The target is a lipoprotein from Actinoplanes.

Target sequence: MLVTALAVAGCDGGKDDVETKTIDDAKAVVQARAESVAGQLGGVLTRPSLLDAPCTGRRGESGGDGVYFIQGGYQVALPAAEHVATAARVRDEWKAAGWTITDNRTIGTTAILAATTPDEFKVHLESTVQGSALALLVYSPCYGSPSGGNHAAWQ

Starting binder: SDEELKREVIRYARRVYRELKDYFGGDIDDDDLDEETKRDLLLMGIQAYSVLHGADYDDVKRRVL

Predicted starting complex, target first:
């Protein structure tokens, strides 16, 4: 029984142990976050890609080799003419939800919007190069693996 | 060309590193990252490139790695 598996997000600068979560469960929560954002955009996720990667900094130092996060990558179809206005609306919705905006730029018709959620997900929206979609990248908090072991499946 | 692709992927990897620097020790110089960490960042850059360009992740990975 892992008595020390506290359900604490691992982004508090090393104050607490990271939350324990299987890679499959971590991928599921990233997918769910991404689906919620796609709903805010008025669309659906396409081209999903989910990677696990090690946390090696202060957030991951107490967990050693078993501390990881998930990077989820997606597209949400949206005409280029709608990107800037949609990003501005979603930024305001994120602010109202208590998200901390970390990037908010417009470069011509290209929109870039990034934020950190109160539960320590990092979310990045950016116009795709072709302009036919918004790219959505979602990074989970650092989690501890239940096995405490090495991830042979680093991709 | 594959060389241009590699340069673009590295550019995306640096952006991901900046967004996630607290996962990687914050103030660590790029020259101080070990090879395993550099490879993990490269993989994240491949994904970011693939998403932003609508490219196939496995094809980009094969051409860069």
């Amino acid at each position: 029984m892992l008595v020390t598996a506290l359900a604490v997000a691992g982004c508090d600068g090393g104050k607490d142990d990271v939350e324990t979560k299987t890679i499959d469960d971590a991928k599921a929560v990233v997918q769910a976050r991404a689906e919620s954002v796609a709903g805010q955009l008025g669309g659906v996720l396409t081209r999903p890609s989910l990677l696990d990667a090690p946390c090696t900094g202060r957030r991951g130092e107490s967990g050693g080799d078993g501390v990881y996060f998930i990077q989820g990558g997606y597209q949400v179809a949206l005409p280029a003419a709608e990107h800037v206005a949609t990003a501005a609306r979603v930024r305001d919705e994120w602010k109202a939800a208590g998200w901390t905006i970390t990037d908010n730029r417009t470069i011509g018709t290209t929109a870039i919007l990034a934020a950190t959620t109160p539960d320590e997900f990092k979310v990045h929206l950016e116009s795709t190069v072709q302009g036919s979609a918004l790219a959505l990248l979602v990074y989970s908090p650092c989690y501890g693996s239940p096995s405490g072991g090495n991830h042979a499946a680093w991709q | 060309s594959d060389e241009e692709l590699k340069r673009e992927v590295i550019r995306y990897a640096r952006r991901v590193y900046r967004e996630l620097k607290d996962y990687f020790g914050g103030d660590i110089d790029d020259d101080d990252l070990d090879e395993e960490t550099k490879r993990d960042l490269l993989l994240m850059g491949i994904q970011a490139y693939s998403v932003l360009h609508g490219a196939d992740y496995d094809d980009v990975k094969r051409r860069v790695l």

All structures here are predicted, and every binding outcome is computed from them rather than measured.

The first mutant carries Asp56Glu, and its predicted effect on binding is neutral. In the loop after the binder's second helix, aspartate only grazes the target's Arg47, whereas the longer glutamate forms a salt bridge with it. Competition from water may offset that gain, and the starting design is kept.

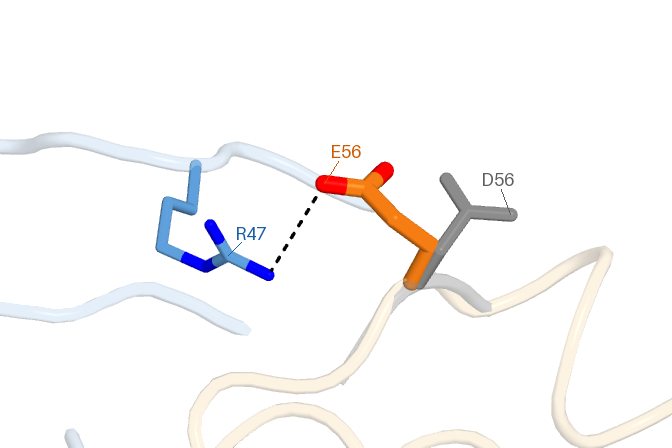
Asp56Glu beside target Arg47, with the old side chain gray, the new one orange and the target blue. These views use one predicted model apiece and draw its polar contacts as dashes; the discussion ignores those that don't recur across predictions.

According to the model, Glu19Arg probably does not alter affinity. Glutamate, in the first helix, rests against the target's His124 and hydrogen-bonds to it. Arginine does the same with both His124 and Tyr139, so the site appears to accept either charge.

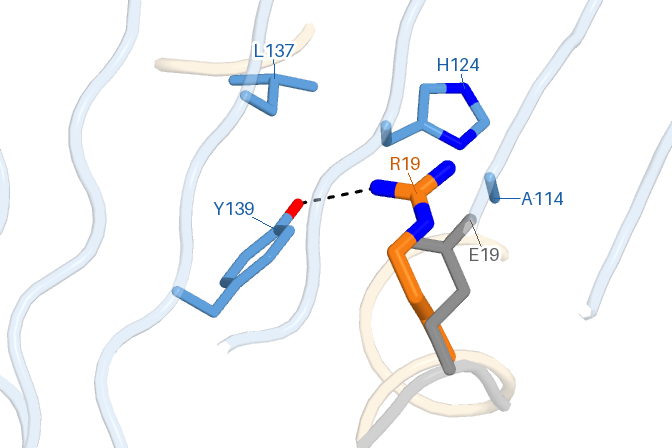
Glu19Arg with target His124 and Tyr139.

The computed consequence of Tyr57Phe, in the third helix, is preserved binding. Both rings lie against the target's Leu51, suggesting that the tyrosine hydroxyl adds little to this nonpolar contact.

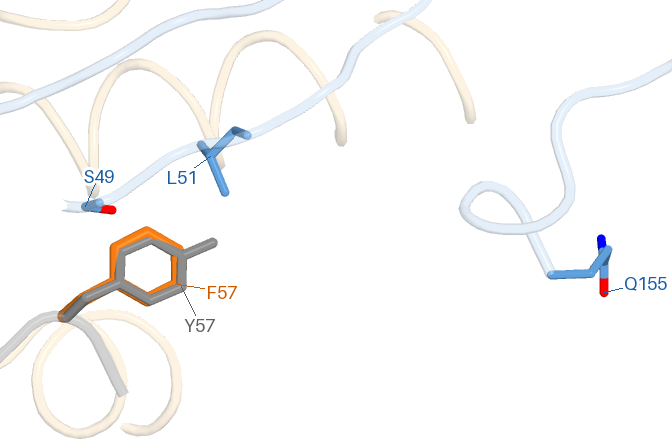
Tyr57Phe with target Ser49 and Leu51.

The effect of Ala48Met on predicted binding is positive. Alanine, in the second helix, scarcely reaches the target's Gln71 and Leu137, while methionine settles against His124 and Leu137. The long, flexible side chain probably fills space left open over the target's strands. This mutant becomes the best design so far, even though binder Arg15 now lies near the like charge of target Arg105.

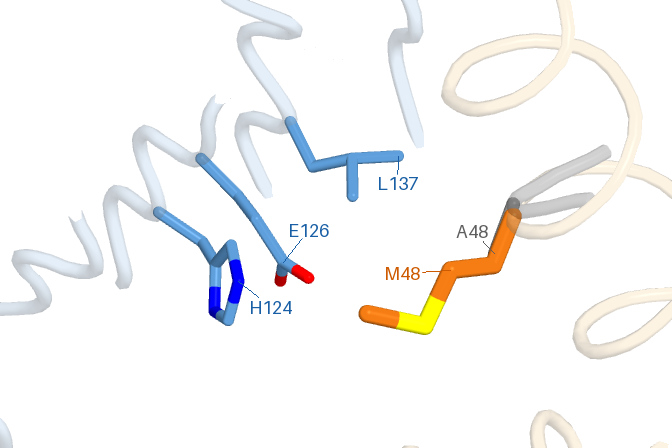
Ala48Met with target His124, Glu126 and Leu137.

Added to the Met48 design, Val51Phe probably lowers affinity, according to the model. Valine, late in the second helix, covers the target's Gly73, Tyr74 and Ala135; phenylalanine exchanges Ala135 for Arg47 and Ser49. Binder Met44 also loses contact with target Ala53, and both Met44 and Gln47 give up hydrogen bonding to target Gln71 that involves the backbone. The ring may disturb how this particular helix sits, and valine is kept.

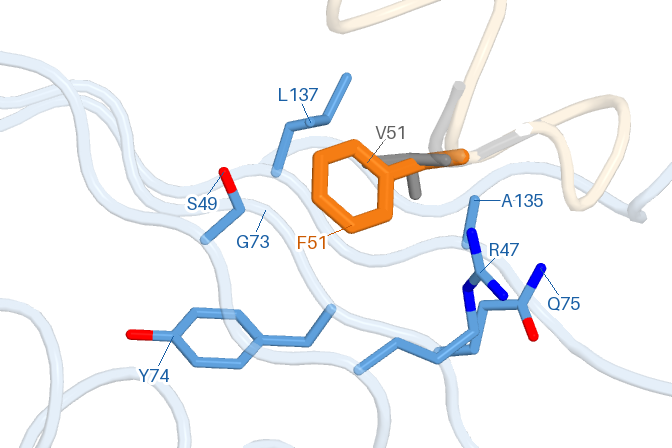
Val51Phe with target Arg47, Ser49, Gly73, Tyr74 and Ala135.

Glu36Tyr results in preserved binding in the prediction. Glutamate, early in the second helix, has no steady partner, while tyrosine meets the target's Trp154. This aromatic contact lies outside the main site and seems to add little.

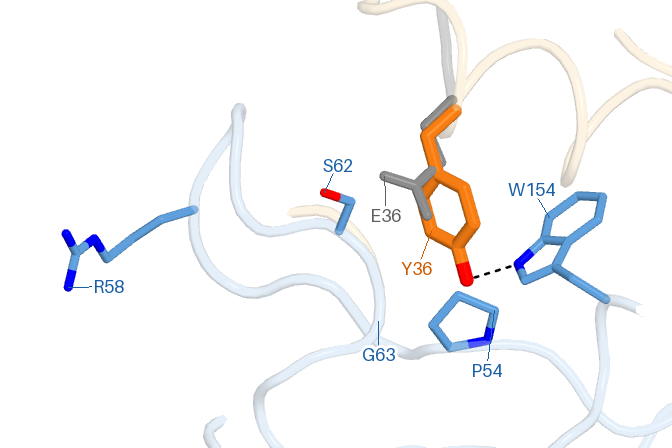
Glu36Tyr with target Pro54, Arg58 and Trp154.

The modelled effect of Leu20Tyr on binding is negative. Leucine, in the first helix, fits among the target's Phe69, Lys122 and Tyr139. Tyrosine gains a hydrogen bond to target His124 but leaves Phe69, and binder Met48 loses its own contact with His124. The polar bond apparently fails to repay the lost packing, so leucine stays.

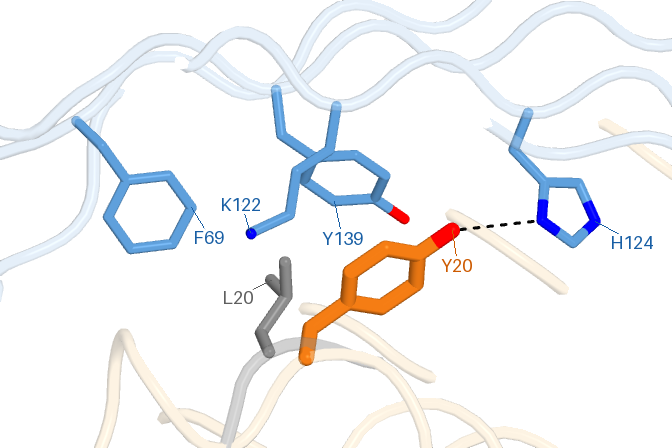
Leu20Tyr with target Phe69, Lys122, His124 and Tyr139.

The model suggests that Glu36Pro leaves affinity unchanged. Proline just brushes the target's Ser62, where glutamate makes no lasting contact. Proline is often accepted near the start of a helix, which may explain why it costs nothing apparent here.

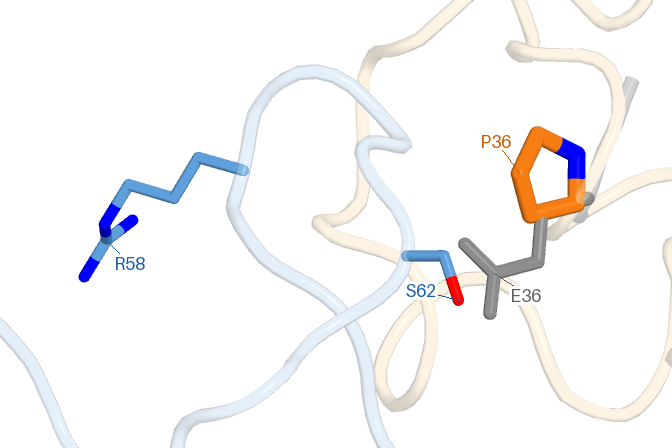
Glu36Pro with target Arg58 and Ser62.

For Val51Ile, the expected consequence is preserved binding. Isoleucine keeps valine's contacts with the target's Gly73, Tyr74 and Ala135, along with the backbone hydrogen bond to Gln75. A slightly larger branched side chain seems to fit without finding anything new.

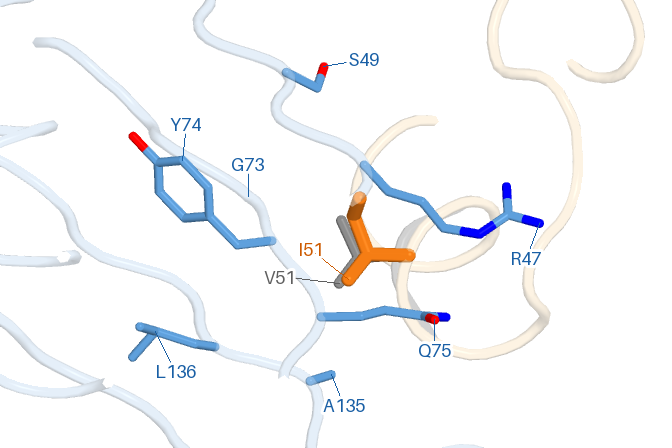
Val51Ile with target Gly73, Tyr74, Gln75 and Ala135.

Asp34Pro has a neutral effect on computed binding. Neither residue, in the loop before the second helix, holds a steady contact with the target. Gains elsewhere, including a backbone hydrogen bond between binder Tyr23 and target Gly57, bring no clear advantage.

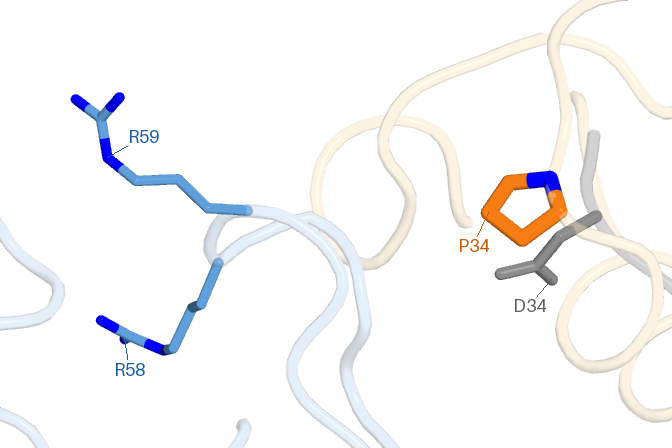
Asp34Pro with target Arg58 and Arg59.

By the model's estimate, Met44Leu probably boosts affinity. Methionine, in the middle of the second helix, lies against the target's Ala53, Phe69 and Gln71. Leucine keeps these partners and the backbone hydrogen bond to Gln71, and also reaches Leu51. Its branched, less flexible side chain may suit this largely nonpolar patch better, and it may help that binder Arg15 is no longer close to target Arg105. The best design so far now carries both Leu44 and Met48.

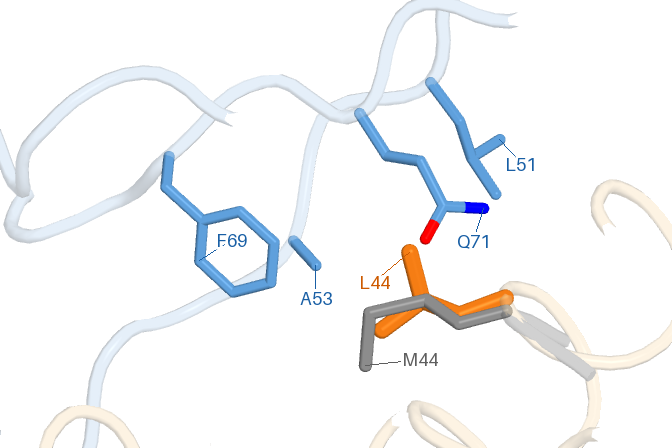
Met44Leu with target Leu51, Ala53, Phe69 and Gln71.

The predicted consequence of Phe24Lys is weakened binding. Phenylalanine, in the first helix, leans on the target's Phe69. Lysine still touches that ring, adds Cys142 and hydrogen-bonds to the backbone of Ser140, but neighbouring contacts rearrange: binder Glu19, Leu20 and Tyr23 lose interactions with target His124, Lys122 and Cys55, respectively. A charged chain is probably a poor substitute for the aromatic pairing, and the change is dropped.

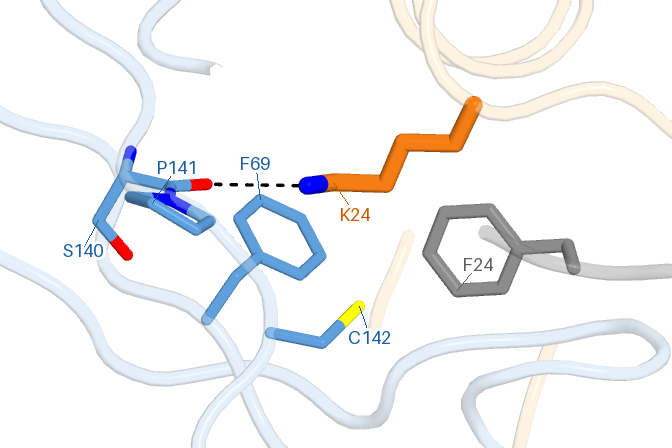
Phe24Lys with target Phe69, Ser140 and Cys142, the old binder overlaid on the new pose.

The effect of Tyr23Trp on modelled binding is strongly negative. Tyrosine, in the first helix, nestles among the target's Cys55, Phe69, Lys122 and Cys142, hydrogen-bonding to the backbone of Ser140 and pairing its own backbone with that of Thr56. Tryptophan loses those bonds and lies instead against Phe121, Lys122 and Tyr139. The larger ring system, lacking a hydroxyl, probably cannot occupy the same niche, so tyrosine stays.

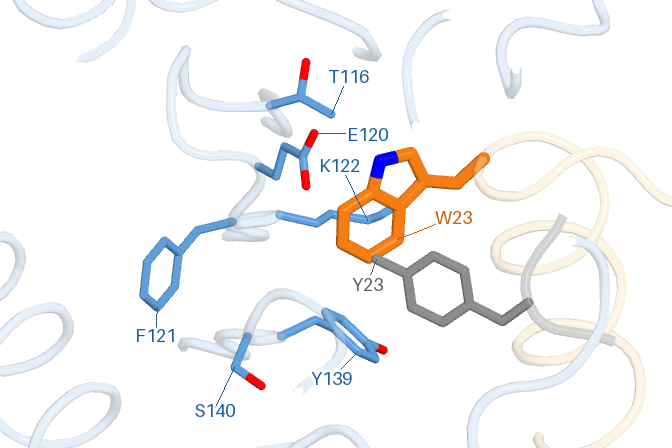
Tyr23Trp with target Phe121, Lys122 and Tyr139, the old binder overlaid on the new pose.

Val51Phe, now made in the design with Leu44 and Met48, probably does not alter affinity in the model. The ring again trades the target's Ala135 for Arg47 and Ser49. Binder Leu44 exchanges target Ala53 for Trp154, and binder Gly54 loses its bond to Arg47, but this time the hydrogen bonds to target Gln71 survive. That may be why the change is tolerated alongside Leu44 and costly alongside Met44. Valine is retained.

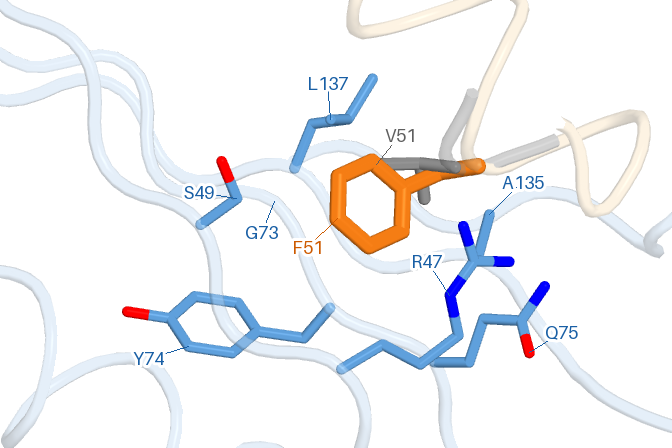
Val51Phe with target Arg47, Ser49, Gln75 and Ala135.

The computed result of Glu19Leu is preserved binding. The hydrogen bond to the target's His124 gives way to a nonpolar contact with Tyr139. Since glutamate, arginine and leucine fare alike, this position seems to demand no particular chemistry.

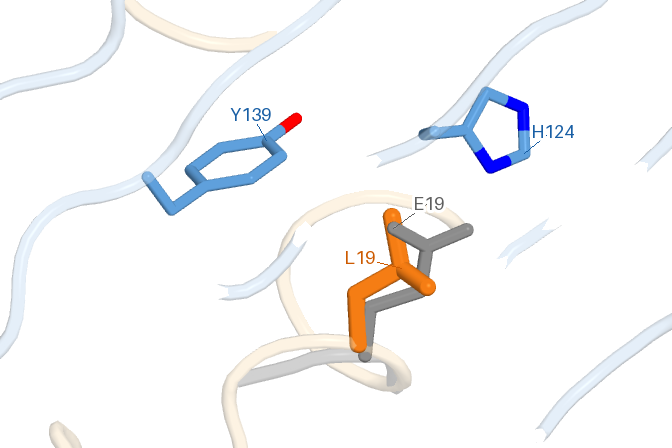
Glu19Leu with target His124 and Tyr139.

The expected effect of Ala55His on binding is neutral. In the loop after the second helix, alanine's backbone hydrogen-bonds to the target's Arg47, which histidine only skims. A new bond between binder Asp40 and target Trp154 may compensate, or the loop bond may simply matter little.

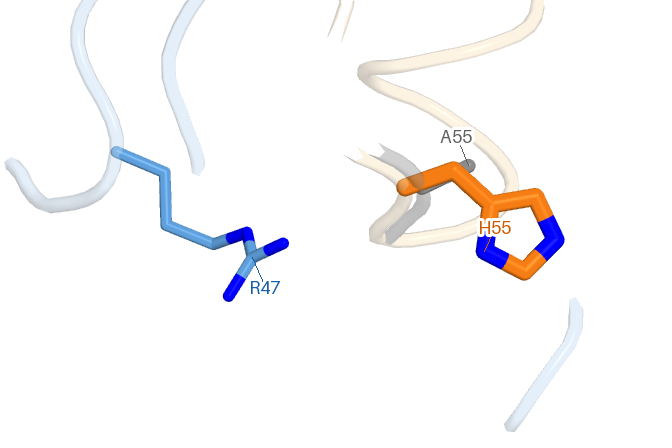
Ala55His with target Arg47.

As modelled, Leu52Phe probably leaves affinity as it is. Near the end of the second helix, both residues touch the target's Glu126 and Ala135 and bond backbone to backbone with Val129. The ring also reaches Leu137, a gain perhaps cancelled when binder Glu19 loses its hydrogen bond to target His124.

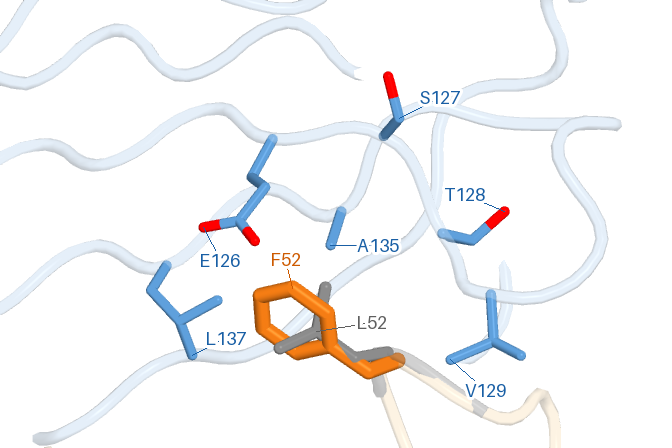
Leu52Phe with target Glu126, Val129, Ala135 and Leu137.

The predicted consequence of Leu43Arg is preserved binding. From the second helix, either side chain makes only glancing contact with the target's Leu51. Binder Gln47 loses its hydrogen bonds to target Gln71, and the contacts do not explain why this carries no evident cost. It cautions against blaming such bonds alone for the earlier Val51Phe result.

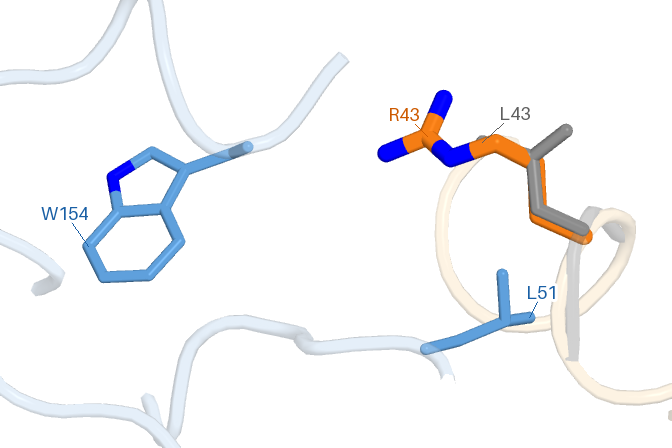
Leu43Arg with target Leu51 and Trp154.

The best design overall carries only Met44Leu and Ala48Met, and is predicted to bind better than the starting binder, with a confidently modelled interface.

Final binder: SDEELKREVIRYARRVYRELKDYFGGDIDDDDLDEETKRDLLLLGIQMYSVLHGADYDDVKRRVL

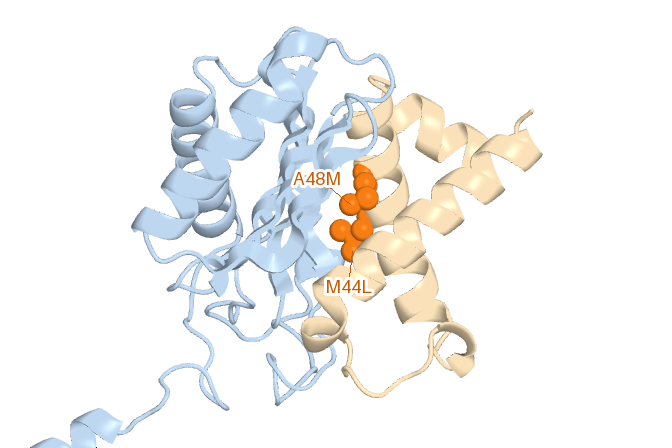
The final complex, with the target pale blue, the binder pale orange and the side chains of binder Leu44 and Met48 as orange spheres.

Against this target, the predictions favor a binder that lays well-fitted nonpolar and aromatic side chains from two helices across the strands. On the first helix, they favor leucine at 20, tyrosine at 23 and phenylalanine at 24, gathered around target Phe69, with the tyrosine also bonding to the target's backbone. On the second, they favor a branched leucine at 44, a methionine long enough to reach target Leu137 at 48, and valine or isoleucine at 51. Position 52 accepts leucine or phenylalanine. Binder Arg15 and Gln47 supply polar contacts, though neither is tested by substitution.

The changes to avoid are tryptophan at 23 above all, then tyrosine at 20 and lysine at 24; phenylalanine at 51 is neutral at best. The changes tried at binder positions 19, 34, 36, 43 and 55 to 57 make little predicted difference, even when they add a salt bridge or hydrogen bond. The predicted gains come with fuller nonpolar packing in the middle of the interface.